The surface to be covered here is a mosaic. A greasy strip runs through it, and both acidic and basic groups sit around that strip, so a binder has to bury nonpolar side chains while placing opposite charges in the right places. The target is the zinc finger CGNR domain-containing protein from Actinomycetes, possibly one domain of a longer chain. Nothing here has been measured in a lab: the structures are modelled, and each effect is called from how a structure prediction model scores the interface.

The target's sequence: MVAVEFPILGTEPLSVEFANTLYGLGDPVDYLRVPEWIDLWFAETGHRANGAMGEDGERIRALRDAVHAVLSAAVEARPAESGAVQCLNEFAAAAPTVLRLDWAAGAPVSRWMDTVRGPDAVLGRIATCCIELLTGPRAERLRRCPGPGCSMFFVKNHPRRRWCDPSCGHRDRQARYYRRRLARGASR

The starting binder's sequence: MRRSRRRRRLIREHIRRLAKQLLKLIKEYRASKAGDGDDFDDFEDEFYREKFRAIIERIRRLREEL

A model of the two together, with the target as the first chain:
């Protein structure tokens, strides 16, 4: 079994983290290729379905590709392909949520509740998360990381944030430091 | 070999990798903090700390699978 290191988990919206399971621009690495990696990914995010998610890999990758496509279109300020939009809508429709009122503590509260269980609920939540991101106030802050060779999406949640990950900032500072040292050595 | 035993071994191996990743990241953080202060401020500090917390939470979730 080949070891896997997932890209960014726990710091971005679920749909963004899901899209980032396909990494690279020309010959992408697919972190959802192996059934065991799929199960690990869902375990790490805490979005567990009843049963093994990895057995449904083709459907899971199809949704991931659609999410990746619509985030790409949004960042590039172009229309998403109709097939990707249709895919998102189909997964969301398969697991609709309903608004529920709770009043147990003498004050009313609302919560969205899943109408189905199992893998469809998890995938529908991802699709709904993506739709809410694209149509909400955070859409304008969606970015692709400018790091050399990086293809990660992130939400620019702070004006000073340039990178998907602090390691990208570290690499950039190291590269600038080395360029200064080489320039000084070359002029001598 | 049973599926649950194989699964738990895979999870333990993955936890060990996350722990190594966390240690590498802490080392990187210390190096970045000790360098030129102009490029490392309160935002960069919190950016690293957010990632530390995320890796720790990922490990905790995986342990629940054991």

On the target, Val2, Val4, Phe6, Leu9 and Leu40 supply much of the nonpolar surface. Glu36, Asp39 and Glu44 bring negative charge near one part of it, while Arg160, Arg161, Arg173 and Arg176 make another part strongly positive. The binder is a pair of helices joined by an acidic loop. Its first helix, rich in arginine, lies along the target's Leu40 and Glu44; its second runs from the target's Arg161 and Pro166 past Gly10 to Arg48.

The first mutant carries Arg3Asn, in the loop ahead of the binder's first helix. The Arg3Asn variant's affinity for the target is predicted to be maintained, so the best design so far is still the starting binder. Arg3 forms a salt bridge with the target's Glu55; Asn3 makes no lasting contact, and the binder's Leu10 also loses its contact with Glu36. The likely reading is that this one charge pair at the chain's end adds little.

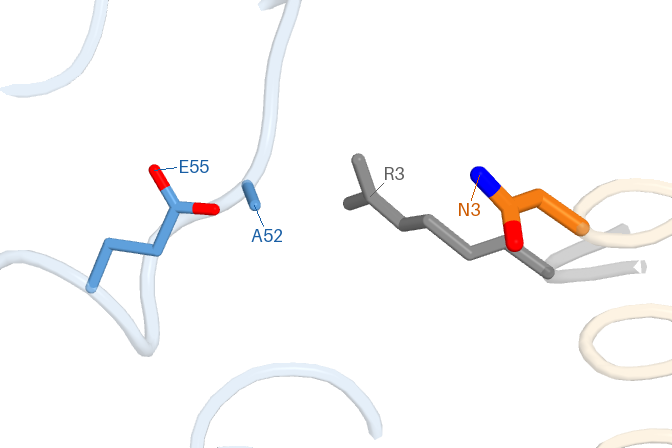
Arg3Asn in close-up, with the old side chain in gray, the new one in orange, and the target's Ala52 and Glu55 in blue. Throughout, dashed lines are the polar contacts of just the one model drawn; the description keeps to bonds found in a majority of the models.

The next replacement is His14Gln, in the first helix. Here's the takeaway for His14Gln: binding is predicted to improve, and this mutant becomes the best design so far. His14 lies against the target's Val4, Phe6, Leu40 and Glu44 and hydrogen-bonds to Glu44. Gln14 keeps that hydrogen bond and the Leu40 contact, and adds a hydrogen bond to the backbone of Val4. Elsewhere the binder's Arg6 gains a salt bridge with Glu36, and its Asp36 settles against Tyr177. Gln14 probably suits this spot because its polar amide can satisfy Val4's backbone as well as Glu44.

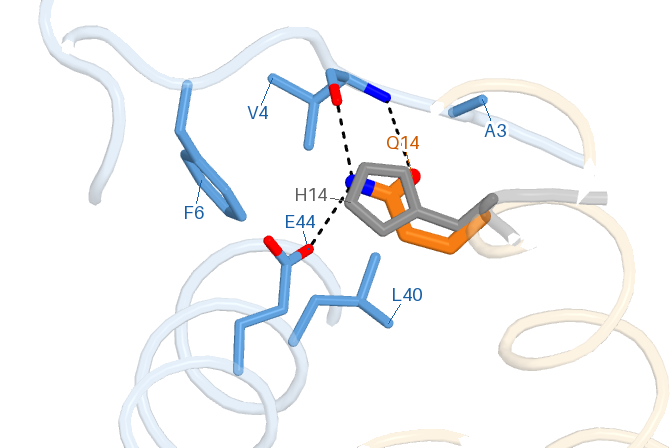
His14Gln in close-up, with the target's Ala3, Val4, Phe6, Leu40 and Glu44.

Asp36Gln falls in the loop between the binder's helices. The binder bearing Asp36Gln is predicted to engage the target far less tightly than the running best does, and it is dropped. Asp36 rests on the target's Tyr177, whereas Gln36 holds no steady contact, and the binder's Glu28 lets go of Ser167 and His170. The loss probably reflects the missing negative charge, since several target arginines lie nearby.

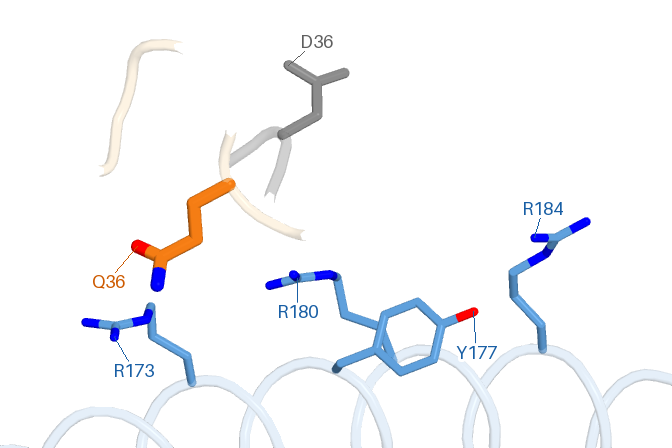
Asp36Gln in close-up, with the target's Arg173, Tyr177, Arg180 and Arg184.

Asp39His changes another acid in the same loop. The Asp39His variant's affinity is predicted to be maintained, and the best design so far stands. Asp39 only grazes the target's Arg173, and His39 has no steady contact at all. Meanwhile the binder's Asp36 trades Tyr177 for a salt bridge with Arg173, and its Ser32 loses a hydrogen bond to that same arginine. The neighboring acid may be making up for the lost charge.

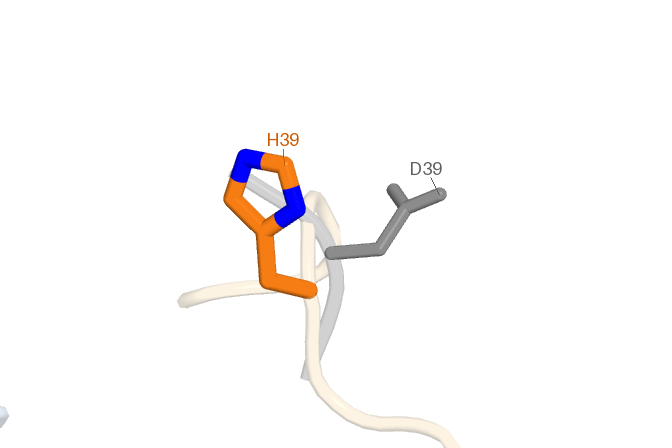
Asp39His in close-up, where no target residue is close enough to be drawn.

Ala54Leu sits midway along the second helix. Here's the takeaway for Ala54Leu: binding is predicted to deteriorate, so the replacement is not kept. Ala54 fits against the target's Gly10. Leu54 makes only glancing contact with Ile8, Leu9 and Thr11, the whole pose shifts, and the binder's Leu10 comes away from Glu36 and Leu40. Leucine is probably too bulky for this close approach.

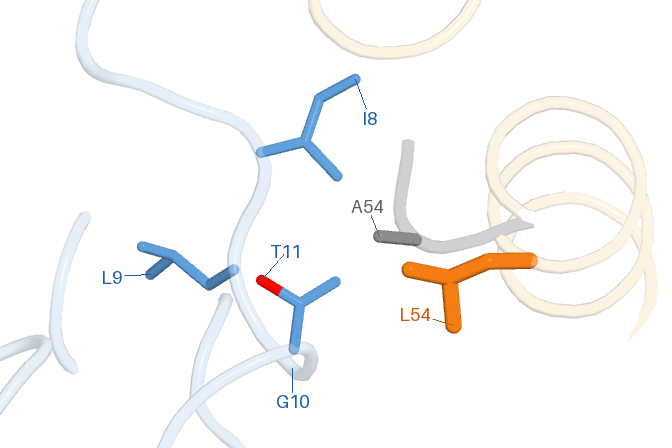
Ala54Leu in close-up, with the target's Ile8, Leu9, Gly10 and Thr11.

Ala54Thr puts a smaller, more polar side chain at the same place. The binder bearing Ala54Thr is predicted to engage the target less tightly than the running best does, and alanine stays. Thr54 swaps the Gly10 contact for one with Thr11. The binder's Tyr48 gains a hydrogen bond to the backbone of Pro166, but Leu10 again loses Glu36 and Leu40, and Gln14 loses its bond to Val4's backbone. Even this modest increase in size seems unwelcome.

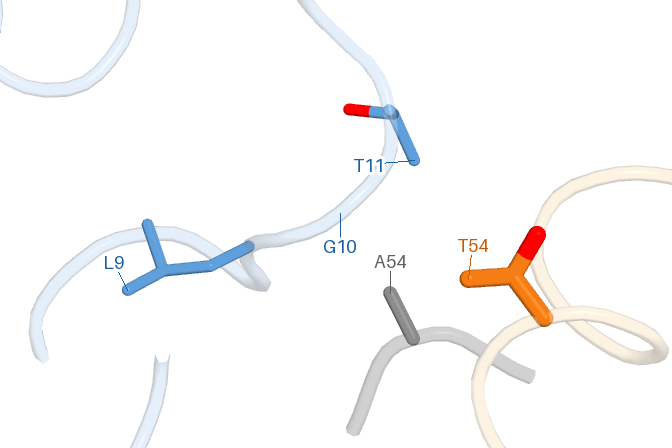
Ala54Thr in close-up, with the target's Leu9, Gly10 and Thr11.

Asp38Leu returns to the loop. The Asp38Leu variant's affinity is predicted to be maintained, and the best design so far does not change. Asp38 forms a salt bridge with the target's Arg176; Leu38 gives that up and lies against Tyr177 instead. A nonpolar contact with the tyrosine may offset the lost charge pair.

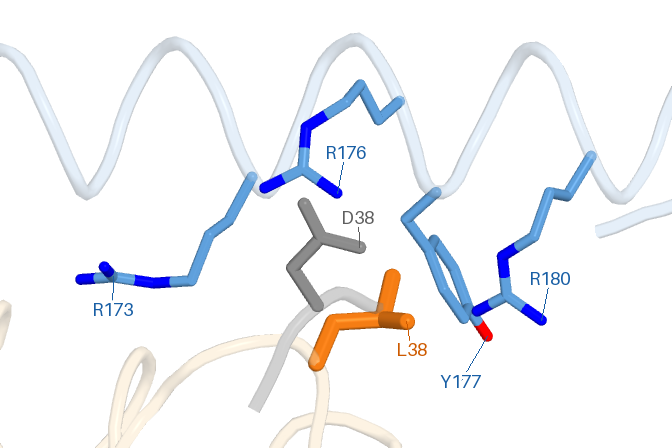
Asp38Leu in close-up, with the target's Arg173, Arg176, Tyr177 and Arg180.

The next mutant combines Glu13Trp in the first helix, Asp36Ile in the loop and Leu62Lys near the end of the second helix. Here's the takeaway for the trio: binding is predicted to deteriorate, and none of the three is carried forward. Trp13 gains contacts with the target's Met1 and Leu40, and Ile36 touches Gln174 as well as Tyr177. Lys62 gives up Leu62's packing on Ala43 and Glu44 for a hydrogen bond to Ala43's backbone, and its positive charge ends up near Arg48, a plausible cost. The binder's Arg6 and Leu10 also lose their hold on Glu36. The blame cannot be divided among the three.

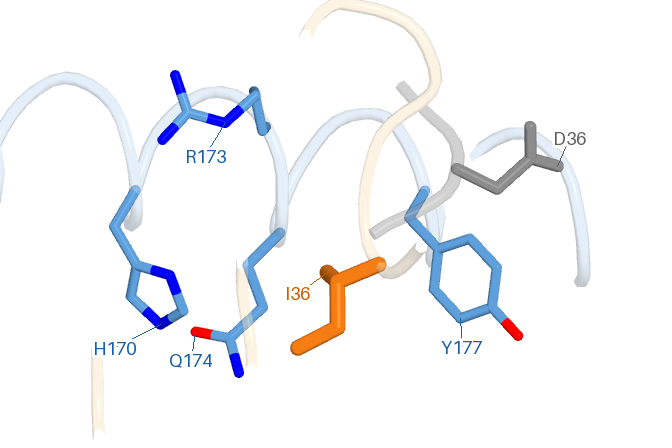
Asp36Ile in close-up, the old binder laid onto the new pose, with the target's His170, Arg173, Gln174 and Tyr177.

Phe40Leu is again in the loop. The binder bearing Phe40Leu is predicted to engage the target less tightly than the running best does, and Phe40 is retained. Phe40 barely reaches the target's Arg173, and Leu40 has no steady contact. The binder's Glu28 loses Ser167, and its Ser32 loses Arg173. Direct contacts this slight do not explain the drop.

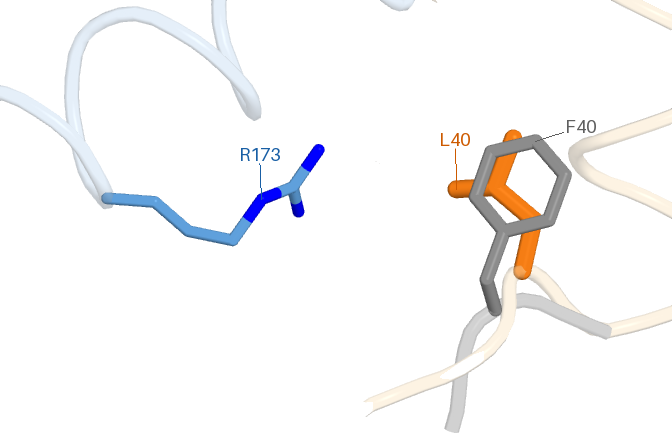
Phe40Leu in close-up, with the target's Arg173.

Tyr48Trp lies in the second helix. The Tyr48Trp variant's affinity is predicted to be maintained, and the best design so far stays in place. Tyr48 sits on the target's Pro166; Trp48 does too, and reaches Ser167. Around it, the binder's Glu28 loses Ser167 and His170, while Gln21 and Asp36 gain hydrogen bonds to Glu5 and His170. Either aromatic ring seems able to cover the proline.

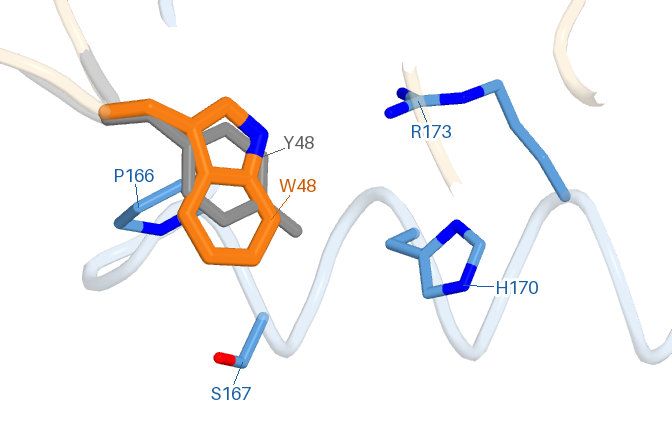
Tyr48Trp in close-up, with the target's Pro166, Ser167, His170 and Arg173.

Arg9Gln is in the first helix. Here's the takeaway for Arg9Gln: binding is predicted to hold steady, with no change to the best design so far. Neither Arg9 nor Gln9 makes a steady contact with the target, which probably accounts for the result.

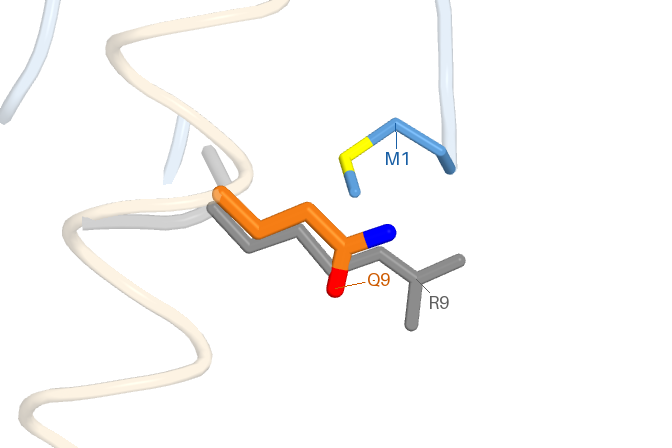
Arg9Gln in close-up, with the target's Met1.

Another mutant brings together Arg7Trp, Leu10Ile and Arg17Glu, all in the first helix. The binder bearing all three is predicted to engage the target more tightly than the running best does, and it becomes the best design so far. Arg7 hardly meets the target's Asp39, while Trp7 lies across Asp39, Leu40 and Arg48. Ile10 keeps Leu10's contacts with Glu36 and Leu40 but exchanges Met1 for Val2. Glu17 retains only Ala3 from Arg17's contacts and sits near Glu5, a like charge. The broad nonpolar surface of Trp7 is a plausible contributor, but the three were never separated.

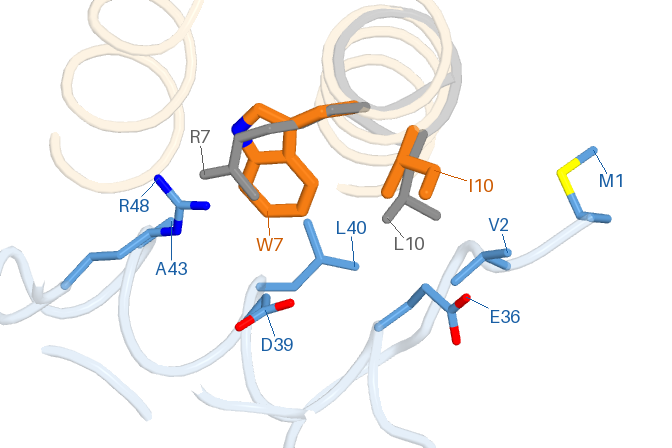
Arg7Trp and Leu10Ile in close-up, with the target's Met1, Val2, Glu36, Asp39, Leu40, Ala43 and Arg48.

Lys24Arg keeps the positive charge further along that helix. The Lys24Arg variant's affinity is predicted to be maintained, so lysine remains. Lys24 has no steady contact, whereas Arg24 forms a salt bridge with the target's Glu5. That extra charge pair appears to add little.

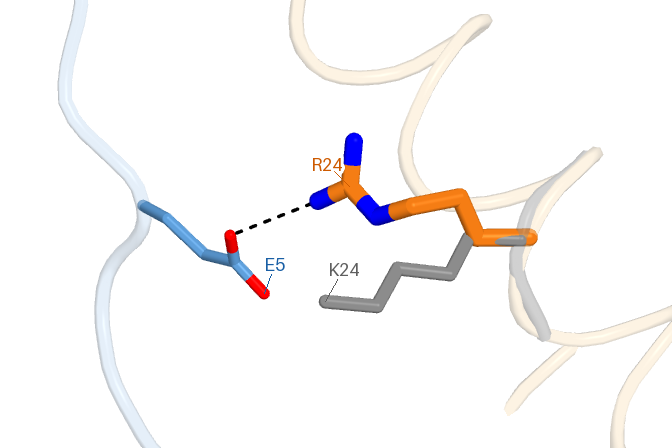
Lys24Arg in close-up, with the target's Glu5.

The following mutant joins Lys24Arg to Gly35Asn, at the end of the first helix, and Lys51His, in the second. Here's the takeaway for this set: binding is predicted to hold steady, and none of it is adopted. Arg24 again pairs with the target's Glu5, and residue 35 touches nothing before or after. Lys51 has a salt bridge with Asp165; His51 loses it but stays on Asp165 and Pro166 and adds Ile8 and Thr11. These wider contacts may balance the lost salt bridge, though the edits are not isolated.

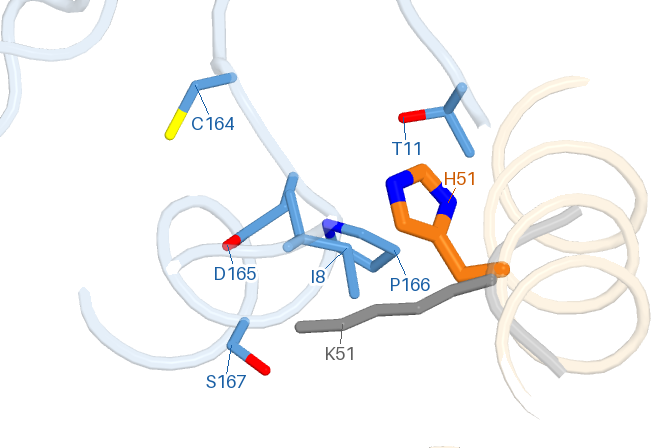
Lys51His in close-up, with the target's Ile8, Thr11, Cys164, Asp165, Pro166 and Ser167.

Arg30Glu reverses a charge late in the first helix. The binder bearing Arg30Glu is predicted to engage the target as tightly as the running best does, and the best design so far is unchanged. Neither side chain has a steady contact with the target, which fits the flat result; the only loss is the binder's Glu13 against Met1.

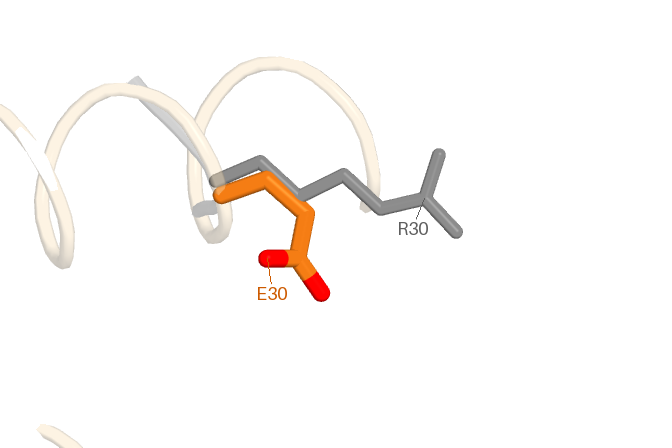
Arg30Glu in close-up, where no target residue is close enough to be drawn.

The best design overall is therefore the starting binder with His14Gln, Arg7Trp, Leu10Ile and Arg17Glu, predicted to bind better than the start.

Its sequence: MRRSRRWRRIIREQIRELAKQLLKLIKEYRASKAGDGDDFDDFEDEFYREKFRAIIERIRRLREEL

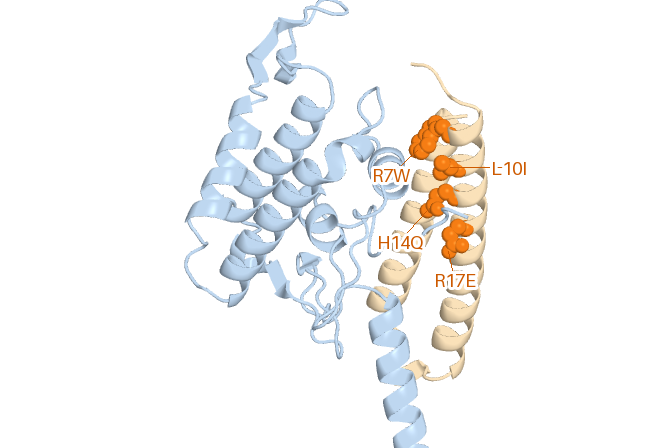
The whole final complex, target in pale blue and binder in pale orange, with the side chains that differ from the start shown as orange spheres.

For this target, the predictions favor a first helix that meets the Leu40 strip with nonpolar side chains at binder positions 7 and 10, though tryptophan and isoleucine there were tried only together, alongside Arg17Glu. Position 14 favors glutamine, which can serve both Val4's backbone and Glu44. In the second helix, position 54 wants alanine, as both larger side chains tried there are predicted to weaken binding. Position 48 accepts tyrosine or tryptophan over Pro166.

The loop should keep its acid at position 36, facing the target's arginines: glutamine is predicted to cost a great deal, and isoleucine appears only in a weaker combination. Positions 38 and 39 are more forgiving. Phe40 is worth keeping, even though its contacts do not say why.

Other contacts in the final model were never tested by replacement, but look worth preserving: Asp41 with the target's Arg160, Glu44 with Arg173, Arg58 with Glu44, Glu65 with Arg48, and the aromatic Phe43 and Phe47 near Arg161.

What to avoid is bulk against Gly10, loss of the acid at position 36, and, more tentatively, a positive charge at position 62 near Arg48. Changes at positions 3, 9, 24 and 30 are predicted to matter little, so a new salt bridge at the edge is no assurance of a better binder.